Reshaping a nanobody against levodione reductase

An arginine on a strand of levodione reductase, from Aspergillaceae, supplies the target's half of the only salt bridge to our starting nanobody. Nearby, another target strand offers its backbone for pairing, beside a largely hydrophobic helix.

Target sequence: MDRNNSVDSLTDEMWDRCIAINLTAPVKLMREVIPIMREQKSGSIVNVGSKAATSGAASGVAYTASKHGLIGATKNVAWRYKQEGIRCNAVCPGGKKIRSMEYKPLKK

Starting nanobody: QVQLQESGGGLVQAGGSLRLSCAASGRTFSILMMGWFRQAPGTEREFVAAISWSGVSLYYADSVKGRFTISIDKAKNTVYLQMNSLKPEDTAVYYCAAISSFRRSGKFDYWGQGTQVTVSS

Predicted starting complex, target first:
């Protein structure tokens, strides 16, 4: 799948698939795992981000939108469950980040 | 339907390493997430780690983060759990589990038979 499309070359299929894979699925899966982690009062979620999660100039429109959305979801889950021993972070693949590869967009 | 088969369990000394594998077969195109749970005698089954099929999201219990690494080989329909720095409290039966779009429940509905991991001190 080509994830470098401009907005005027974007097809509905490209948009829908990109959103489904990179945003909808991760959110739905967090929804399923959160109750498990809450019951254990512990857990760590790591979502795979991208330069396109914080820059509009790194990829095509659908991929960029999906990755920015994933960061928003990551921040919300991190905020809502931090008092329950659950951490939620995003990491950038291929960087020189430590093994945890945390993307920390804001102060905790 | 999805079938899951674990392998790689065994006896290992504390501080050692072990790699578990879980091969998926059947309607594998429907898999959304695969993961590992474990259960020691007399305890509730506990979540260990999971990875989404796309690899976009990884999940770890605090007790194993930094020591265990989950990964996936989509070409082989196989998820791996690399377990390093093993401790006696890691002793359990380890179960592979999957969330599938086929069931529409969004829950871990497919389970393997389990593989025993025993860590001696």
């Amino acid at each position: 799948m080509d994830r470098n499309n401009s907005v005027d070359s974007l097809t509905d299929e490209m948009w829908d698939r990109c959103i489904a894979i990179n945003l909808t699925a991760p959110v739905k899966l967090m929804r399923e795992v959160i109750p498990i982690m809450r019951e254990q009062k512990s857990g760590s979620i790591v979502n795979v981000g991208s330069k396109a999660a914080t820059s509009g100039a790194a990829s095509g429109v659908a991929y960029t939108a999906s990755k920015h959305g994933l960061i928003g979801a990551t921040k919300n889950v991190a905020w809502r469950y931090k008092q329950e021993g659950i951490r939620c972070n995003a990491v950038c693949p291929g960087g020189k980040k430590i093994r945890s590869m945390e993307y920390k967009p804001l102060k905790k | 339907q999805v079938q899951l088969q674990e392998s790689g369990g065994g006896l290992v000394q504390a501080g050692g390493s072990l790699r578990l594998s879980c091969a998926a077969s059947g309607r594998t195109f429907s898999i959304l997430m695969m993961g590992w749970f474990r259960q020691a005698p007399g305890t509730e089954r506990e979540f260990v780690a999971a990875i989404s099929w796309s690899g976009v999201s990884l999940y770890y219990a605090d007790s194993v983060k930094g020591r265990f690494t989950i990964s996936i080989d989509k070409a082989k329909n196989t998820v791996y759990l690399q377990m390093n720095s093993l401790k006696p409290e890691d002793t359990a039966v380890y179960y592979c589990a999957a969330i599938s779009s086929f069931r529409r429940s969004g829950k871990f509905d497919y389970w393997g038979q389990g593989t025993q991991v025993t860590v001696s001190s």

Every structure and binding outcome here is a computed prediction, not a measurement. Numbering is sequential along each chain and follows no antibody scheme.

At the outset, binder V56, L58 and Y60 pair backbone to backbone with target V48, V46 and S44. Binder Y59 lies against the helix, and binder D62 meets that arginine, R87. All changes are made in the binder.

What happens with Y59M, in CDR2?

Result: Predicted binding is about the same, and the start remains the running best. Methionine loses tyrosine's hydrogen bond to the target's M30 backbone and its contact with M37, but keeps M30, V33 and I45 and adds L29. Hydrophobic coverage may matter more than the hydroxyl.

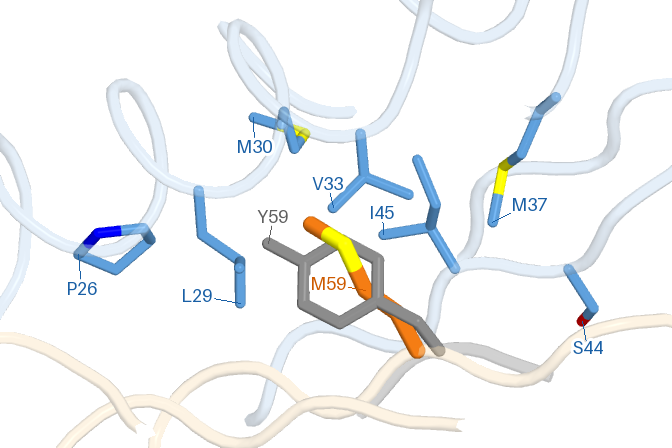
Y59M near target M30, V33 and I45, with the old side chain gray, the new one orange and target residues blue. Here and below, any dashes link polar atoms that lie close in one sampled model; a bond that most other predictions lack is treated as absent in the text.

How does S52V/S54R, also in CDR2, fare?

Result: The candidate is predicted to bind more weakly. S52 only grazes target L29 and S54 has no consistent partner, so the old contacts explain little. The altered nanobody cannot be placed reliably.

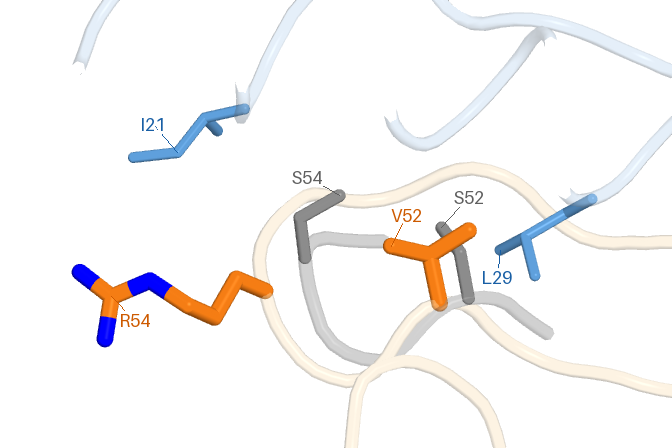
S52V/S54R with target I21 and L29.

What does S57M do in the middle of CDR2?

Result: Weaker binding is predicted. Serine hydrogen-bonds to target N47, whereas methionine yields no dependable pose. A long, nonpolar side chain probably suits this spot on the paired strands poorly.

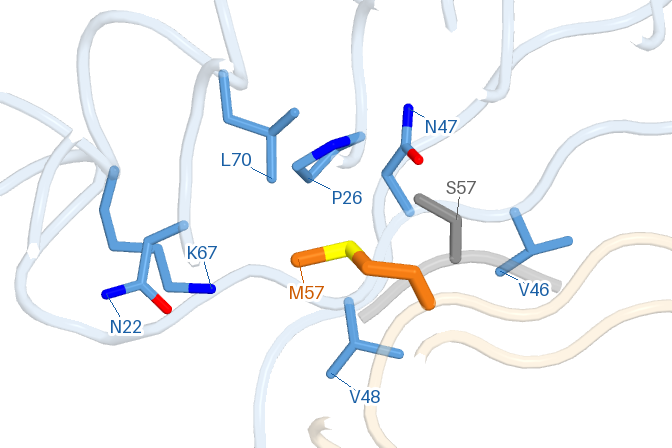
S57M near target P26, N47 and L70.

What about L58R, next door?

Result: It is predicted to bind more weakly. Leucine's backbone pairs with target V46, and with arginine the binding arrangement is uncertain. Arginine has the same backbone groups, so that bond alone cannot explain the loss.

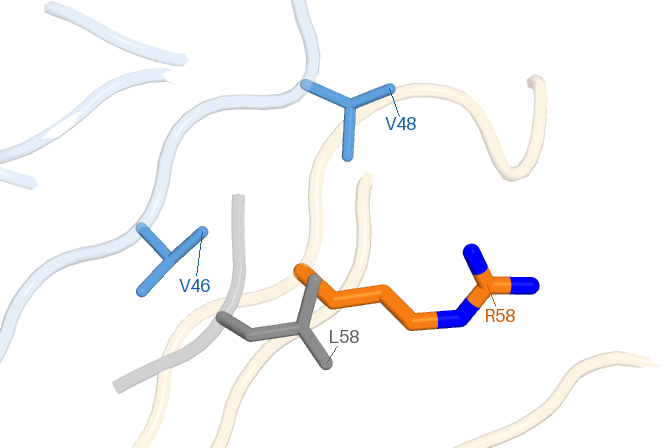
L58R beside target V46 and V48.

How does a branched side chain, S57I, compare?

Result: The prediction is for weaker binding. Isoleucine has no hydroxyl to replace serine's bond to target N47, which may be why no clear pose emerges.

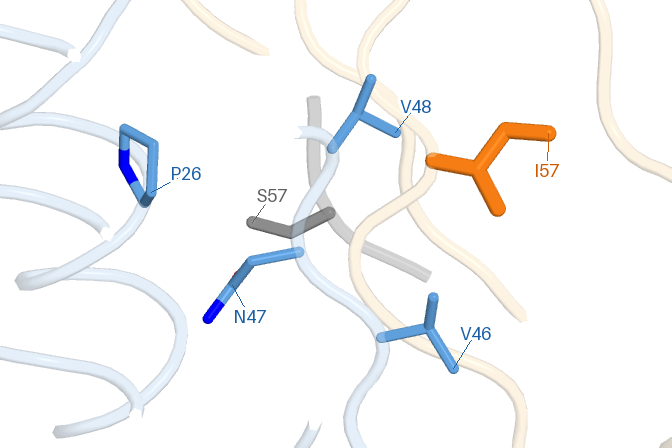
S57I with target P26, V46 and N47.

What comes of two aromatic rings, S57Y/L58F?

Result: This pair is predicted to bind more weakly. The original residues bond to target N47 and V46, while the new ones cannot be located with confidence. Crowding is plausible, though either ring could be responsible.

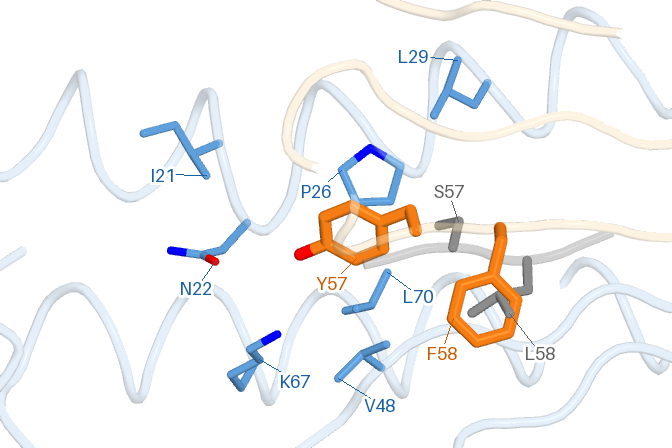
S57Y/L58F near target P26, V48 and L70.

What does a negative charge, L58D, bring?

Result: Binding is expected to weaken. The pairing with target V46 gives way to an unresolved pose. Aspartate generally favors strands less than leucine does, which may contribute.

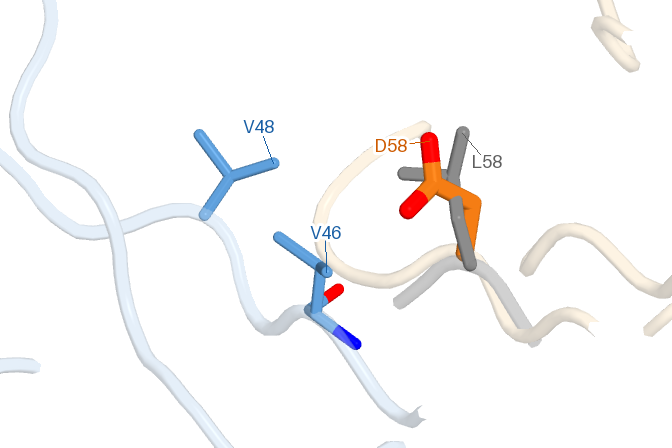
L58D beside target V46 and V48.

And L58T/S105Y, spanning CDR2 and CDR3?

Result: The candidate is predicted to bind more weakly. Beforehand, L58 pairs with target V46 and S105 brushes target E32; afterward, no placement is trustworthy. The two effects cannot be separated.

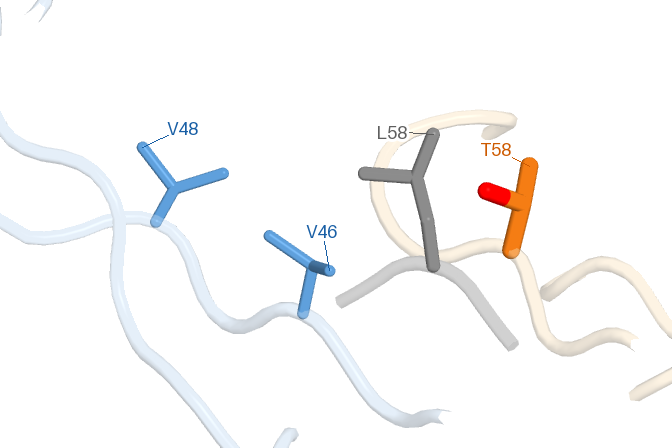
L58T beside target V46 and V48.

Where does M33L/S52D, in CDR1 and CDR2, take us?

Result: It is predicted to bind more tightly and becomes the running best. L33 keeps methionine's contact with target L29 but gives up V33, while D52 rests against L29, which serine only grazed. A better fit around L29 may be responsible, but neither change earns the credit alone.

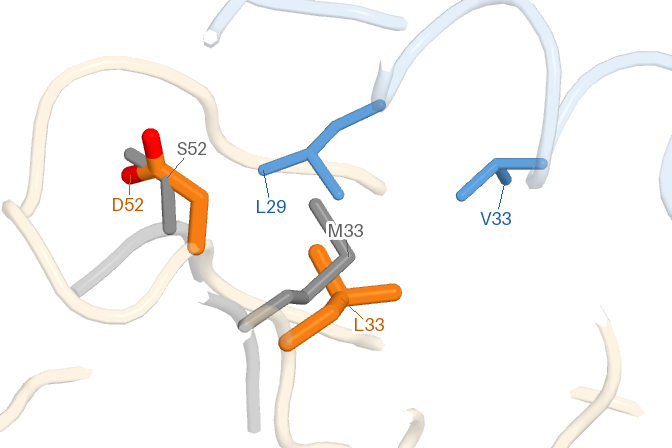
M33L/S52D with target L29 and V33.

What if S105G removes a side chain from CDR3?

Result: Tighter binding is predicted, and the change is carried forward. Serine has no stable contact in the preceding design, and glycine just reaches target E32. So light a touch explains little; glycine's flexibility may help the loop approach the helix.

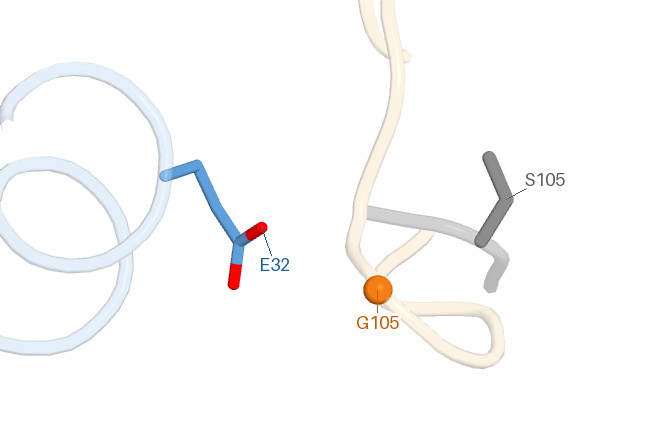
S105G near target E32, with the old binder laid onto the new pose.

How does CDR2 respond to Y59N?

Result: The candidate is predicted to bind more weakly than the running best. Asparagine still meets target L29, V33, M37 and I45, but loses both packing and hydrogen bonding with M30. New contacts from binder L33, F47 and D52, to target E32, V33 and A25 respectively, apparently cannot compensate for a smaller, polar residue in this greasy patch.

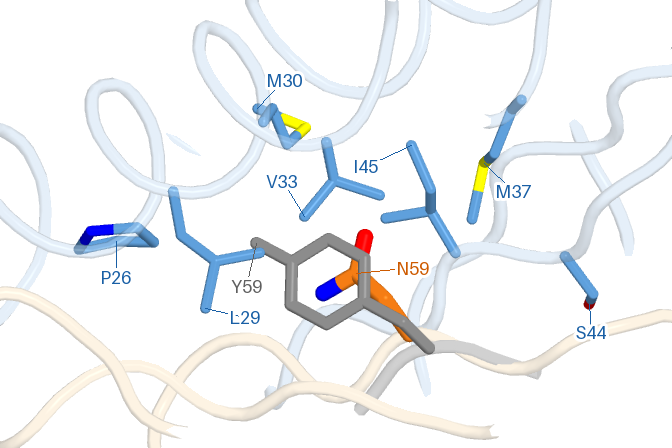
Y59N among target L29, M30, V33 and I45.

What is the effect of L58A, on the pairing strand?

Result: Predicted binding is far weaker. Alanine could in principle keep the backbone bond to target V46, yet no reliable pose remains. Leucine's side chain may support the strand's shape, something the contacts do not reveal.

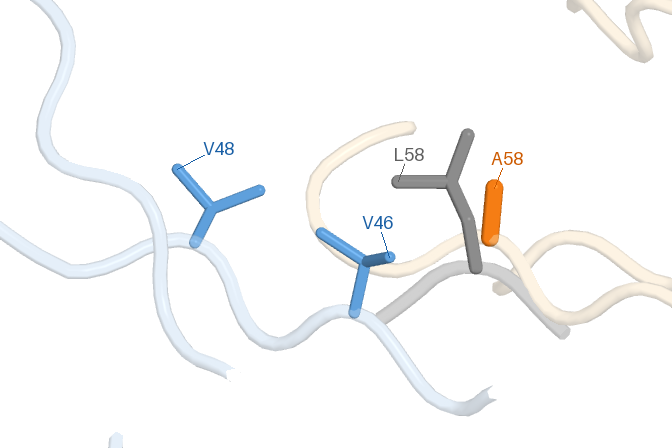
L58A near target V46 and V48, with the variant laid onto the earlier design's pose.

What about Y59K/F102H, in CDR2 and CDR3?

Result: It is predicted to bind far more weakly. Y59 covers the hydrophobic patch around target M30, F102 has no regular partner, and their replacements cannot be positioned reliably. Burying lysine's charge could be costly, though histidine's share is unknown.

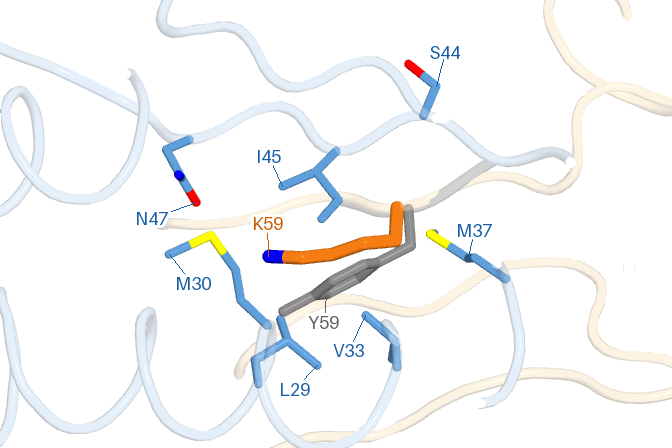
Y59K near target M30, V33 and I45.

How does the CDR2 combination G55T/Y59N behave?

Result: Much weaker binding is predicted. Threonine, like glycine, only skims target V48, while N59 keeps target V33 and I45 but loses L29, M30 and M37. Binder F47 gains target M37 and binder S57 gains target P26, seemingly to little avail. The drop exceeds that of Y59N alone, suggesting that threonine adds a cost.

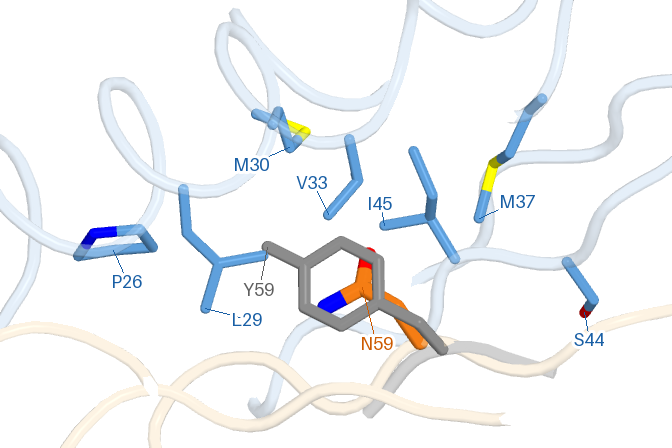
Y59N with target M30, V33, M37 and I45.

What follows from S57R/G106S, in CDR2 and CDR3?

Result: The nanobody is predicted to bind far more weakly. S57 hydrogen-bonds to target N47, and the G106 backbone to target E32. Larger residues might disturb either bond, but the new pose is too uncertain to tell.

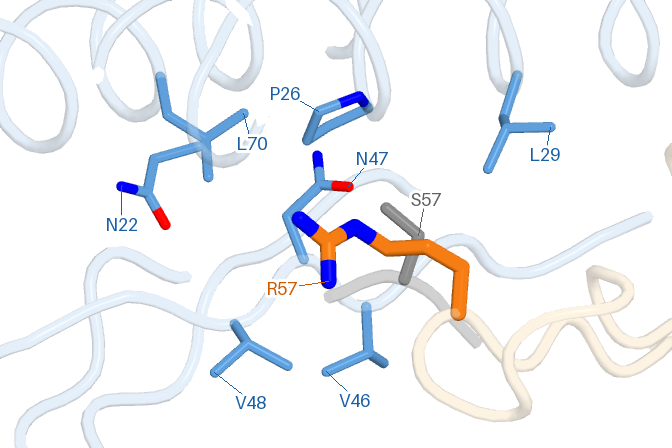
S57R near target P26, N47 and V48.

Suppose we make D52Y/F102W in those same loops?

Result: Binding is predicted to be far weaker. Y52 extends aspartate's contact with target L29 to A25 and P26, and W102 newly engages target K28 and L29. Meanwhile, binder Y59 and D62 lose their hydrogen bonds to the backbones of target M30 and G43. The added bulk may shift the rest of the interface.

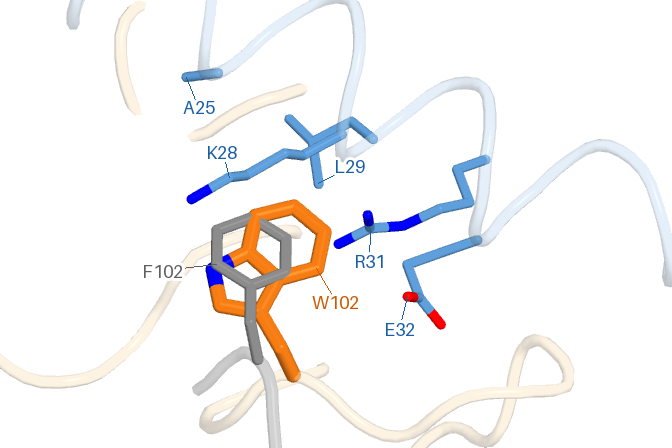
F102W beside target A25, K28 and L29.

What does D52W/S57I do within CDR2?

Result: This candidate is predicted to bind much more weakly. Contacts with target L29 and N47 give way to an ill-defined pose. S57I was unfavorable alone in the starting design, but tryptophan's contribution is not isolated.

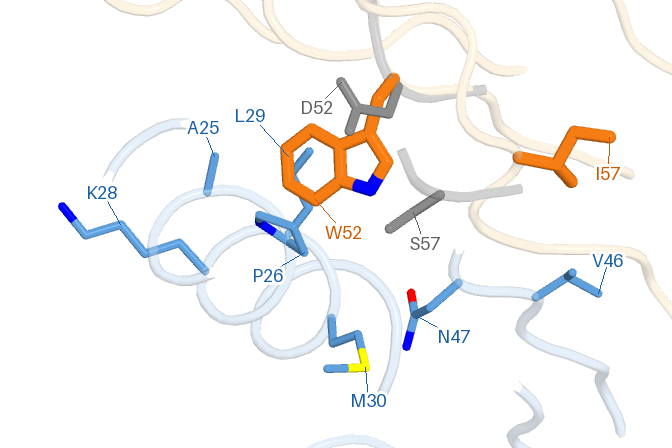
D52W/S57I near target L29 and N47, with the variant laid onto the earlier design's pose.

How does CDR2 take V56P?

Result: The prediction is for far weaker binding. Valine touches target P26 and pairs with the target's V48 backbone; proline merely leans on V48. Proline lacks a backbone NH, which probably breaks the pairing. Binder Y59 also loses target L29, and binder K65 nears the like charge of target R87.

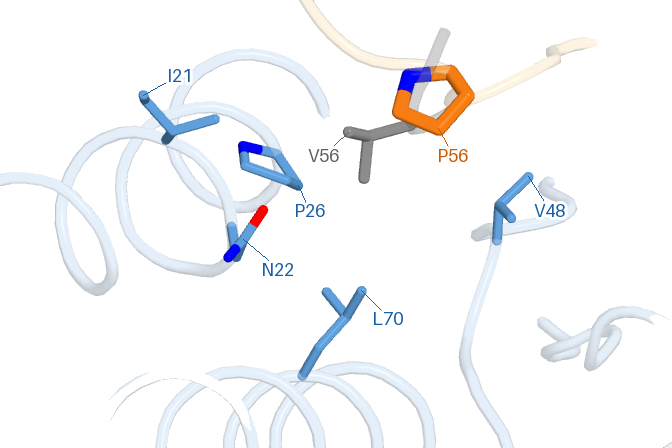
V56P with target P26 and V48.

What does the isomer swap I99L do in CDR3?

Result: It is predicted to bind more tightly and is kept. Leucine settles against target E32, which isoleucine scarcely reaches in the preceding design, and the backbones of binder R103 and R104 gain hydrogen bonds to E32. Moving the branch point may seat the loop better, despite bringing R103 near the positive target R31.

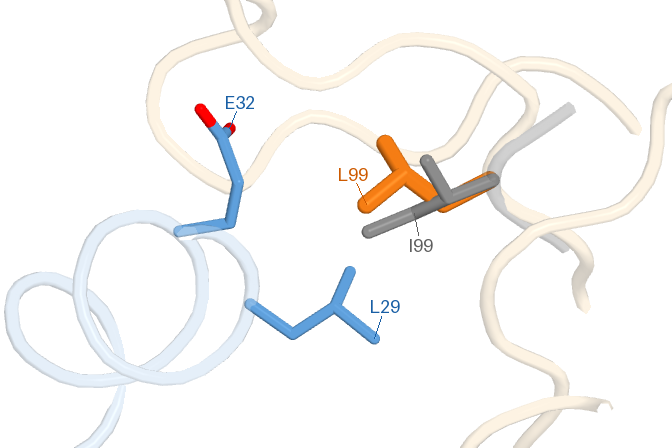
I99L beside target L29 and E32.

The overall best design is M33L/S52D/I99L/S105G. It is predicted to bind far more tightly than the start, with moderate confidence in its modelled interface.

Final nanobody: QVQLQESGGGLVQAGGSLRLSCAASGRTFSILLMGWFRQAPGTEREFVAAIDWSGVSLYYADSVKGRFTISIDKAKNTVYLQMNSLKPEDTAVYYCAALSSFRRGGKFDYWGQGTQVTVSS

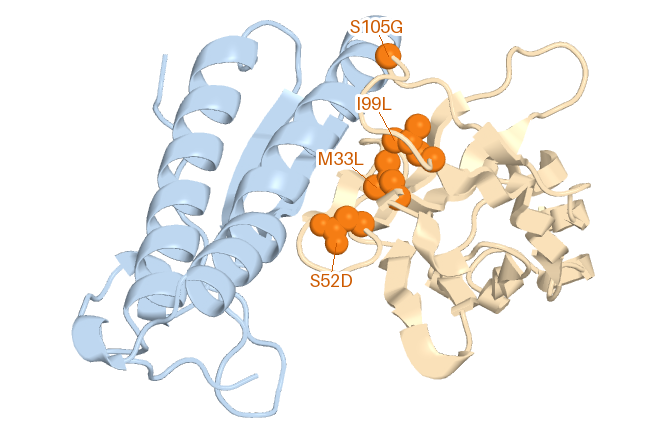
The final complex, with the target pale blue, the binder pale orange and the side chains changed from the start as orange spheres.

What, then, does this target want? The predictions favor an intact backbone pairing of binder V56, L58 and Y60 with target V48, V46 and S44, keeping leucine at 58 and a small, polar serine at 57 for target N47. At binder position 59 they favor a large, mostly hydrophobic side chain, tyrosine or methionine, against target M30, V33 and I45. Framework F47 on target I36 and D62 on target R87 persist, though neither is varied.

Along the helix, the predictions favor binder L33 and D52 together at target L29, with L99 and a flexible G105 in a CDR3 whose backbone gathers around target E32. They disfavor proline at binder position 56, bulk at 57, arginine, aspartate or alanine at 58, and asparagine at 59. Combinations carrying a large aromatic at 52 also fare poorly, even where they add contacts.